# Shaping a minibinder against a STAS domain-containing protein

The target is a STAS domain-containing protein from Bacteroidota.

Target sequence: MEVKTDTKEKFTVIRVKTQELSATLAAELARPLEELLKGNIRNVVLNLEAVNSVQEEAAESLVRLQQKFYESGASFVVCELQQSVEDFLDNKNLLELMNATPTESEAGDIVQMEEIERELLDEEE

Starting binder sequence: RLFDGDLEELTLELIVDRERRYYLVSVLDPEGNVIAYMVFTRESVARRFARRREGLFKAIVIRDPN

Predicted complex (target, then binder):
């Protein structure tokens, strides 16, 4: 399994280095990523630039993981989807459910915006 | 659903500028001051970002010249 991790100030970047994001790999990622929710840096950016195929079950697992992060007050953002992968996910009606953006830089910006939104929600009391 | 709770006093505004490939999403207070903003480079991503926030803000306003 080939995954590279890069910890930033506000989020952890997980770069998948394999060409296929299989259901097995997605399942193997879930627990380590969920463990980040127990720490100080809880937001995740998942960079799929090397990935040219995604199993449908793997994508469904990512959507469930994304939801778990949001329920815990953290962000989970996917970036760098190759066009073929994006088209596949769109055909399966999964892209609409995903917090996905073209670039890793833009994913970091989304994390920052979501942190602001969460901070504003805390102030509404 | 994306967030637990809502921001009933704030507006999300998306300004679409296709000529410049510039898609500005702003969080506005009731007086119209910009509290926060983000620029997107793809229209579909900006629109999806806004759609995922339905129910979070008082209003979502899309300024599309078309």
């Amino acid at each position: 399994m080939e995954v590279k991790t890069d910890t930033k100030e506000k989020f952890t970047v997980i770069r998948v280095k394999t060409q296929e994001l299989s259901a097995t790999l997605a399942a193997e990622l879930a627990r380590p990523l969920e463990e980040l929710l127990k720490g100080n840096i809880r937001n995740v950016v998942l960079n799929l630039e090397a990935v040219n195929s995604v199993q449908e079950e793997a994508a469904e697992s990512l959507v469930r993981l994304q939801q778990k992060f949001y329920e815990s007050g953290a962000s989970f953002v996917v970036c760098e989807l190759q066009q073929s992968v994006e088209d596949f996910l769109d055909n399966k009606n999964l892209l609409e459910l995903m917090n996905a953006t073209p670039t890793e830089s833009e994913a970091g910006d989304i994390v920052q915006m979501e942190e602001i939104e969460r901070e504003l929600l805390d102030e509404e009391e | 659903r994306l967030f637990d709770g809502d921001l009933e006093e704030l507006t999300l505004e998306l300004i679409v500028d296709r000529e410049r490939r510039y898609y500005l999403v702003s969080v506005l207070d009731p007086e119209g001051n910009v509290i926060a903003y983000m620029v997107f480079t793809r229209e579909s991503v900006a629109r999806r970002f806004a759609r995922r926030r339905e129910g979070l803000f008082k209003a979502i306003v899309i300024r599309d010249p078309n």

Nothing here is measured: every structure and every effect on binding is a prediction.

## The binder's third strand, its helix and the loop between

Of the starting design, our first parent, and the M38P/F40M mutant, the parent is by far the better predicted binder. Both positions lie on the binder's third strand, where Met38 rests against target Glu106, Asp109 and Ile110, and Phe40 also covers Ile110. The mutant cannot be placed reliably on the target. Proline lacks a backbone NH and may distort the strand, but losing the aromatic ring could matter too.

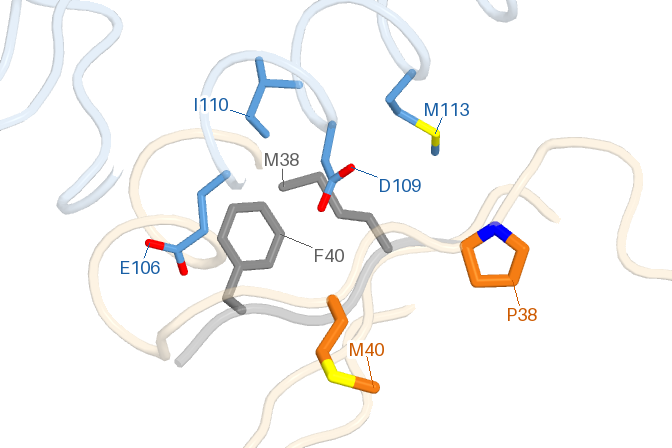
M38P and F40M beside target Glu106, Asp109, Ile110 and Met113, with old side chains gray, new ones orange and target residues blue. These views use one predicted model apiece and draw its polar contacts as dashes; the discussion ignores those that don't recur across predictions.

If you make R42Q and R52Q, predicted binding falls steeply. Binder Arg42, in the loop before the helix, forms a salt bridge with target Glu86 and leans on Pro102. On the helix, Arg52 hydrogen-bonds to the backbone of target Leu97 and lies against Asn99. The mutant has no dependable binding mode. Glutamine is shorter and neutral, so lost reach or charge at either position could be responsible.

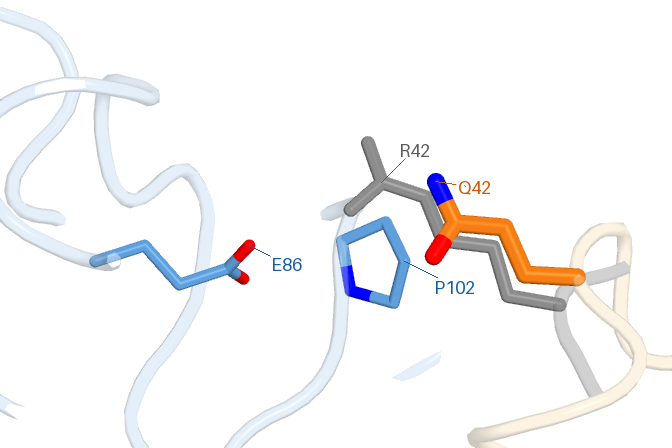
R42Q beside target Glu86 and Pro102.

Predicted affinity after R52Y stands far below the parent's. This substitution alone leaves the complex uncertain. A rigid, neutral ring is probably a poor replacement for the flexible arginine that reaches the target backbone at Leu97.

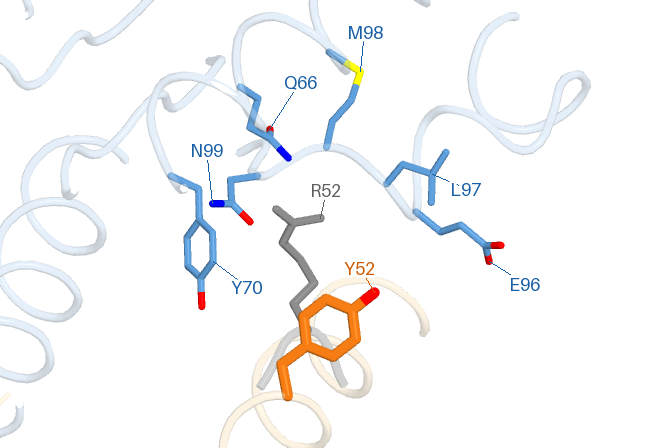
R52Y with target Tyr70, Leu97, Met98 and Asn99.

Between the parent and the V45I mutant, the prediction strongly favors the parent. Val45, on the binder's helix, sits against Thr101 and Pro102 in a target loop. Isoleucine is only a methylene larger, yet no convincing arrangement emerges, which suggests there is little spare room here.

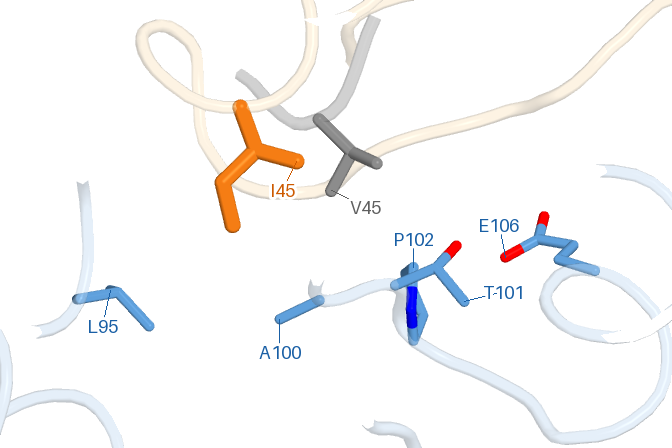
V45I with target Ala100, Thr101 and Pro102.

Make T41S, and predicted binding goes up. Thr41, in the loop after the binder's third strand, hydrogen-bonds to target Glu106. Serine keeps that bond and also engages Glu106 through its backbone. Dropping the methyl group may let the loop settle more comfortably around the carboxylate. This mutant becomes the parent.

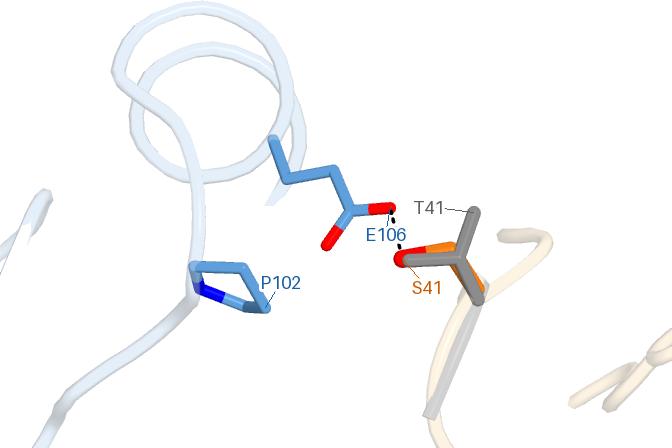
T41S beside target Pro102 and Glu106.

After A36Y and R51V, computed affinity lies well below that of the new parent. On the binder's third strand, Tyr36 keeps alanine's contacts with target Met113 and Ile116 and adds Gln112. On the helix, Val51 gives up arginine's salt bridge to target Glu96 and finds no lasting partner. Elsewhere, binder Arg52 gains a hydrogen bond to the backbone of target Met98, while binder Leu56 leaves target Leu121. Either the lost charge pair or the added bulk could explain the drop.

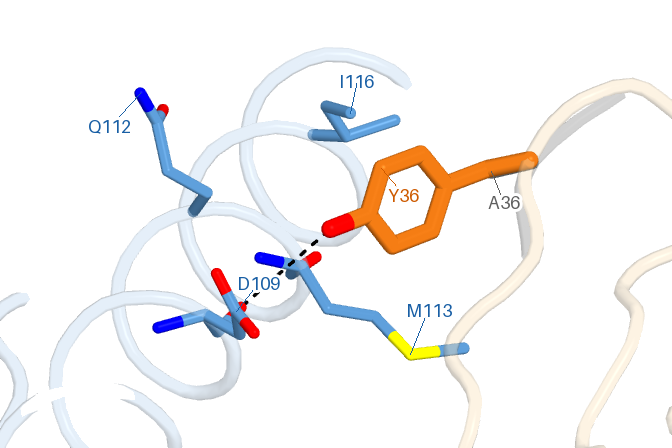
A36Y with target Gln112, Met113 and Ile116.

## Along the target helix around Glu117

Of the parent and the F3M mutant, neither is predicted to bind better. In this parent, Phe3 in the binder's N-terminal loop only grazes target Glu117 and Leu121, and methionine makes no persistent contact. There seems to be little to lose in this pose. The parent keeps Phe3.

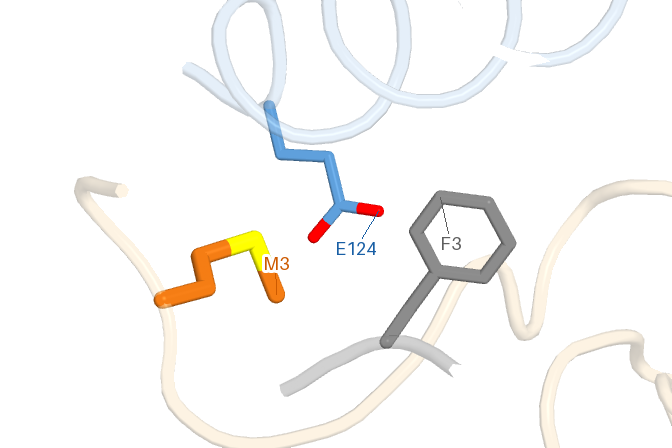
F3M near target Glu124, with the old binder superimposed on the new pose.

If you combine L10M with R53H, predicted binding drops sharply. Leu10, on the binder's first strand, merely brushes target Leu120, whereas Arg53 on its helix forms salt bridges with target Glu114 and Glu117. The mutant's placement is too uncertain to read. Histidine is shorter and mostly neutral, making R53H the likelier cause, though this pair cannot separate the two.

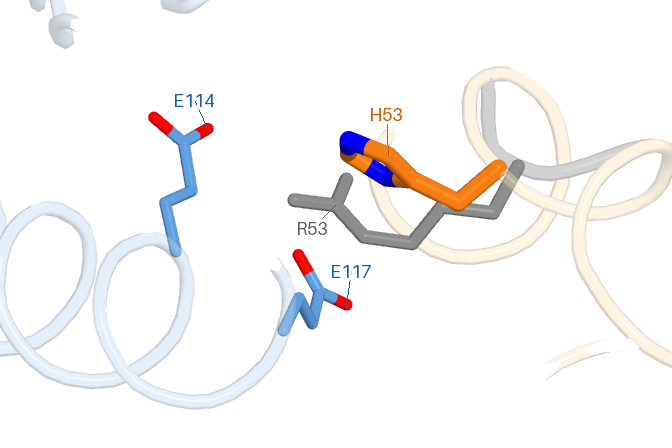
R53H beside target Glu114 and Glu117, with the mutant superimposed on the parent's pose.

Modelled affinity after V27I and F57Y rises above the parent's. On the binder's second strand, Val27 hardly reaches target Met113 and Leu120, while the longer isoleucine packs against both. In the loop after the binder's helix, Phe57 only skims target Glu117, while tyrosine, with its added hydroxyl, hydrogen-bonds to it. The backbone of binder Arg1 also picks up a hydrogen bond to target Gln67. Each substitution firms up a marginal contact, so either or both may help. They join T41S in the new parent.

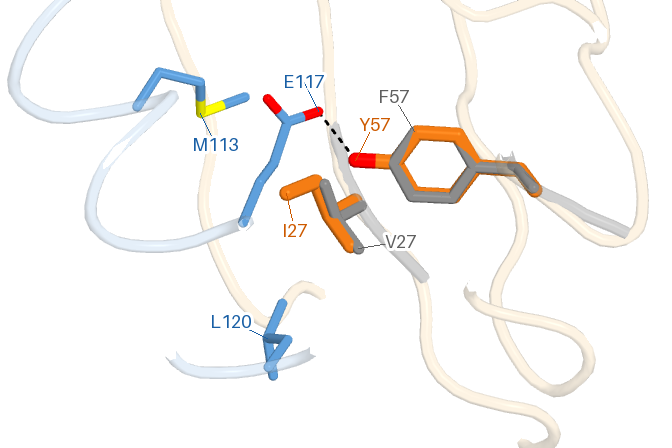
V27I and F57Y with target Met113, Glu117 and Leu120.

Set this parent against the A36Q/R53Y mutant, and the parent is expected to bind far better. Binder Ala36 touches target Ile116, and binder Arg53 still pairs with target Glu114 and Glu117. The mutant settles into no trustworthy pose. Glutamine brings a larger, polar group to a hydrophobic contact and tyrosine removes a complementary charge, so both are plausible causes.

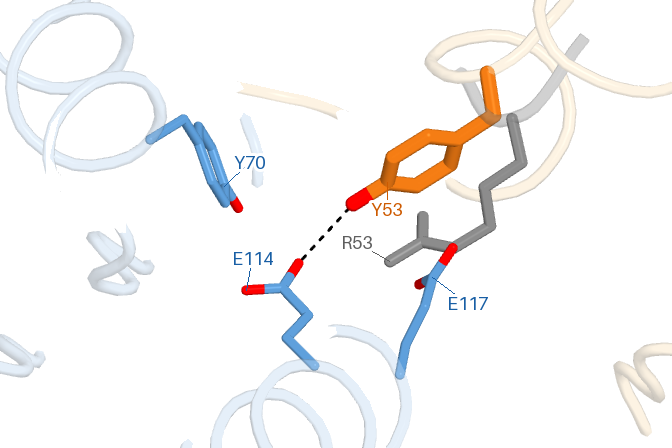
R53Y with target Tyr70, Glu114 and Glu117.

## Around target Asn99 and Met113

Introduce M38E and R52M, and predicted binding goes down a long way. Binder Glu38 loses methionine's contacts with target Glu106 and Ile110, touches Met113, and puts a negative charge beside Asp109, which probably repels it. Binder Met52 lies against target Met98 and Asn99 but cannot replace the hydrogen bonds that Arg52 makes in this parent to Tyr70 and Asn99. The bond from binder Arg1 to target Gln67 also disappears. Either substitution could account for the loss.

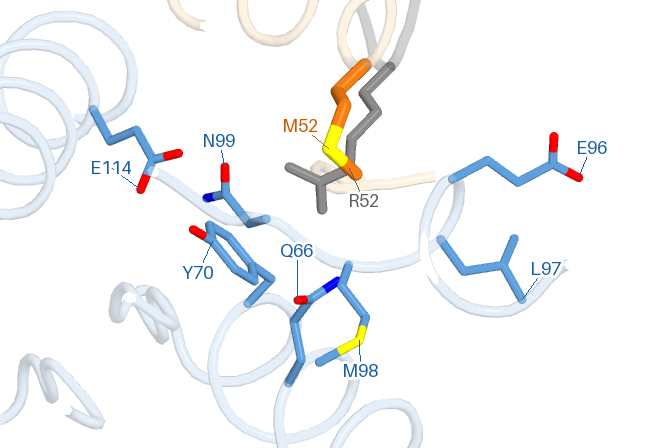
R52M with target Tyr70, Met98 and Asn99.

Computed affinity after F49I is much lower than the parent's. Phe49 projects from the binder's helix onto target Met113, whereas isoleucine meets Ile110 instead. The change spreads: binder Ile27 and Ile35 lose target Leu120, and binder Met38 loses target Glu106. The ring may therefore help to seat the strands as well as making its own contact.

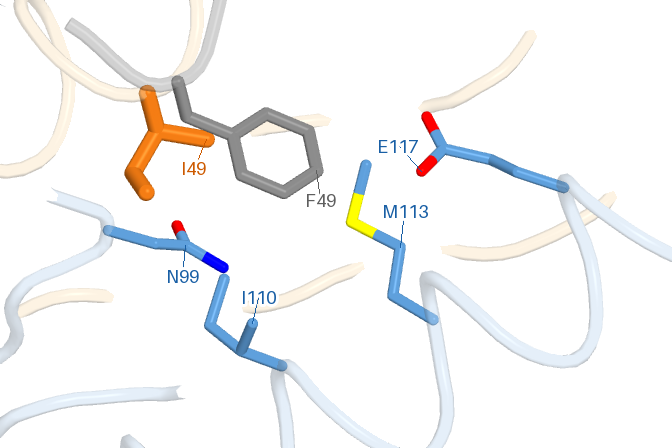
F49I with target Asn99, Ile110, Met113 and Glu117.

## The binder's N-terminus and helix arginines

Between the parent and the R1H mutant, predicted binding gives no real preference. His1, at the binder's tip, only lightly touches target Gln67, where Arg1 makes a backbone hydrogen bond. That bond apparently contributes little, as is common at a flexible chain end. The parent is retained.

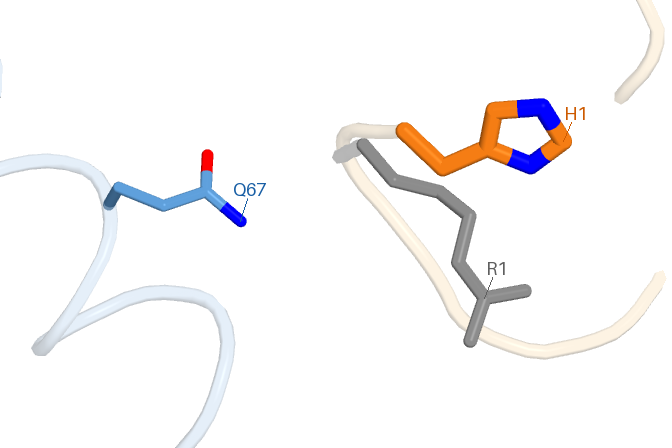
R1H beside target Gln67.

If you make R48N, predicted binding stays about where it is. Arg48, on the binder's helix, lies along target Leu95 and Glu96 and hydrogen-bonds to the backbones of Met98 and Ala100. Asparagine scarcely reaches Glu96 and Met98, and binder Arg1 loses its bond to target Gln67. A new hydrogen bond from binder Arg51 to the backbone of target Glu96 may compensate, but the contacts do not fully explain the tolerance. Arg48 stays.

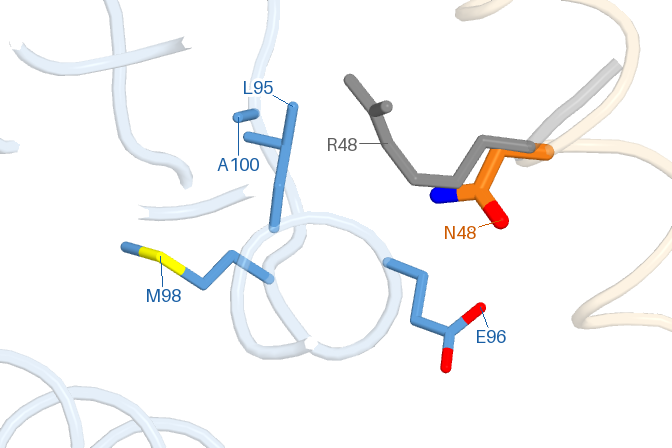
R48N with target Leu95, Glu96, Met98 and Ala100.

Predicted affinity after R53H alone stands far below the parent's. Binder His53 still touches and hydrogen-bonds to target Glu114 and Glu117, but arginine's salt bridges are gone. Binder Arg52 now pairs with Glu114, while binder Arg1, Leu2 and Phe3 lose target Gln67, Tyr70 and Glu114, respectively. Together with the earlier mutants at position 53, this suggests that the acidic patch needs a long, positive side chain and that hydrogen bonds are not enough.

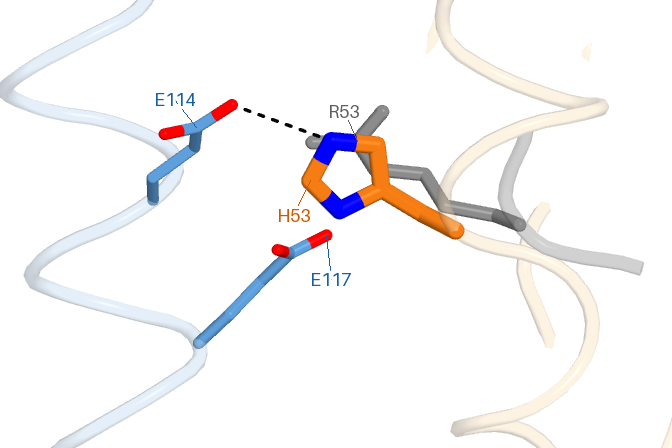
R53H beside target Glu114 and Glu117.

Of the parent and the R52E mutant, the parent is much the stronger binder in the prediction. Binder Glu52 holds no stable contact, giving up the hydrogen bonds to target Tyr70 and Asn99. Binder Arg1, Ile35 and Val45 also lose target Gln67, Leu120 and Pro102, respectively. A negative charge probably suits this acidic surface badly. Since the mutants with neutral replacements also fare poorly, arginine's reach and hydrogen-bond donors likely matter as well.

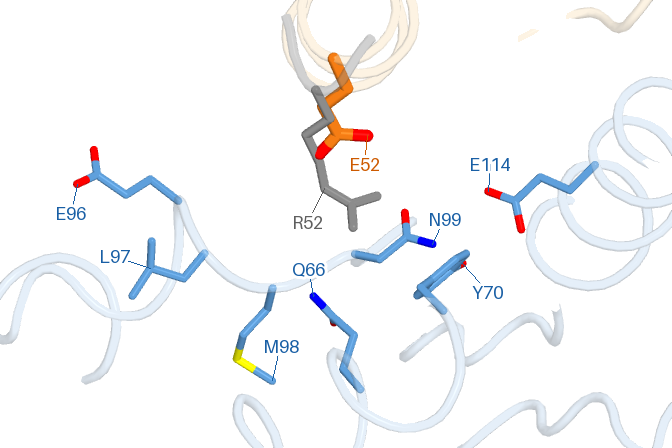
R52E with target Tyr70, Glu96, Asn99 and Glu114.

Make L2V and I27L together, and predicted binding goes down. In the binder's N-terminal loop, Leu2 rests on target Tyr70, while valine only brushes Glu124. On the second strand, Leu27 keeps target Met113 but loses Leu120. Binder Ala36 gains a contact with Met113, and binder Phe3 lets go of target Glu114 and Glu117. Both substitutions stay hydrophobic, so length or branching probably matters at one or both sites. Neither is kept.

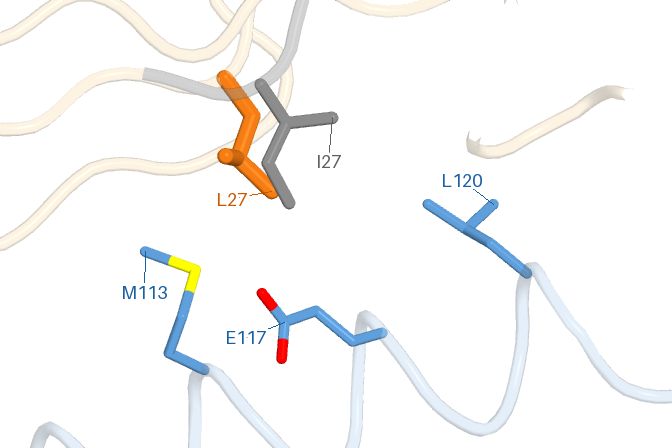
I27L with target Met113, Glu117 and Leu120.

## The whole interface

The best design of the series carries V27I, T41S and F57Y. Its interface is modelled with confidence, and it is predicted to bind far better than the start.

Final binder sequence: RLFDGDLEELTLELIVDRERRYYLVSILDPEGNVIAYMVFSRESVARRFARRREGLYKAIVIRDPN

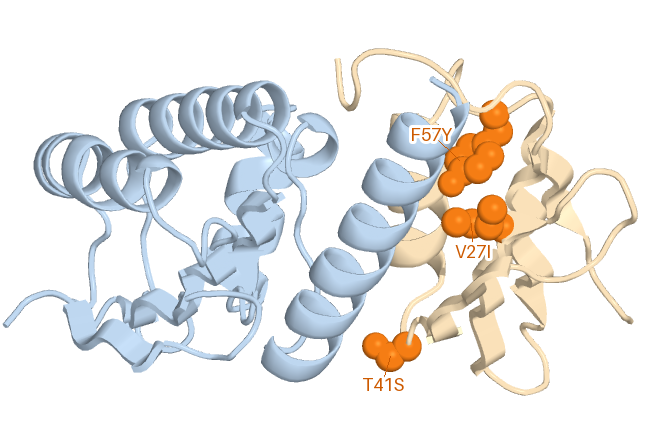
The final complex, with the target pale blue, the binder pale orange and the side chains that differ from the start as orange spheres.

The predictions favor a binder that lays closely fitted hydrophobic side chains along target Ile110, Met113, Ile116 and Leu120. The clearest case is the aromatic ring of binder Phe49. Ile27, a small Ala36, Met38 and Phe40 complete that surface, and Leu2 covers target Tyr70, though the evidence for these comes from paired substitutions. Against target Thr101 and Pro102, the compact binder Val45 is preferred to isoleucine.

Around this packing, the predictions favor positive charge and hydrogen-bond donors on the binder: Arg53 for target Glu114 and Glu117, Arg52 for target Tyr70 and Asn99, and Ser41 for target Glu106. Binder Tyr57 and the salt bridges of Arg42 and Arg51 may also help, although none is tested alone. Binder positions 1, 3 and 48 tolerate the replacements tried. The predictions argue against replacing Arg52 or Arg53, enlarging Val45 or removing the ring of Phe49, and, less directly, against proline or an acid at position 38 and bulk at position 36.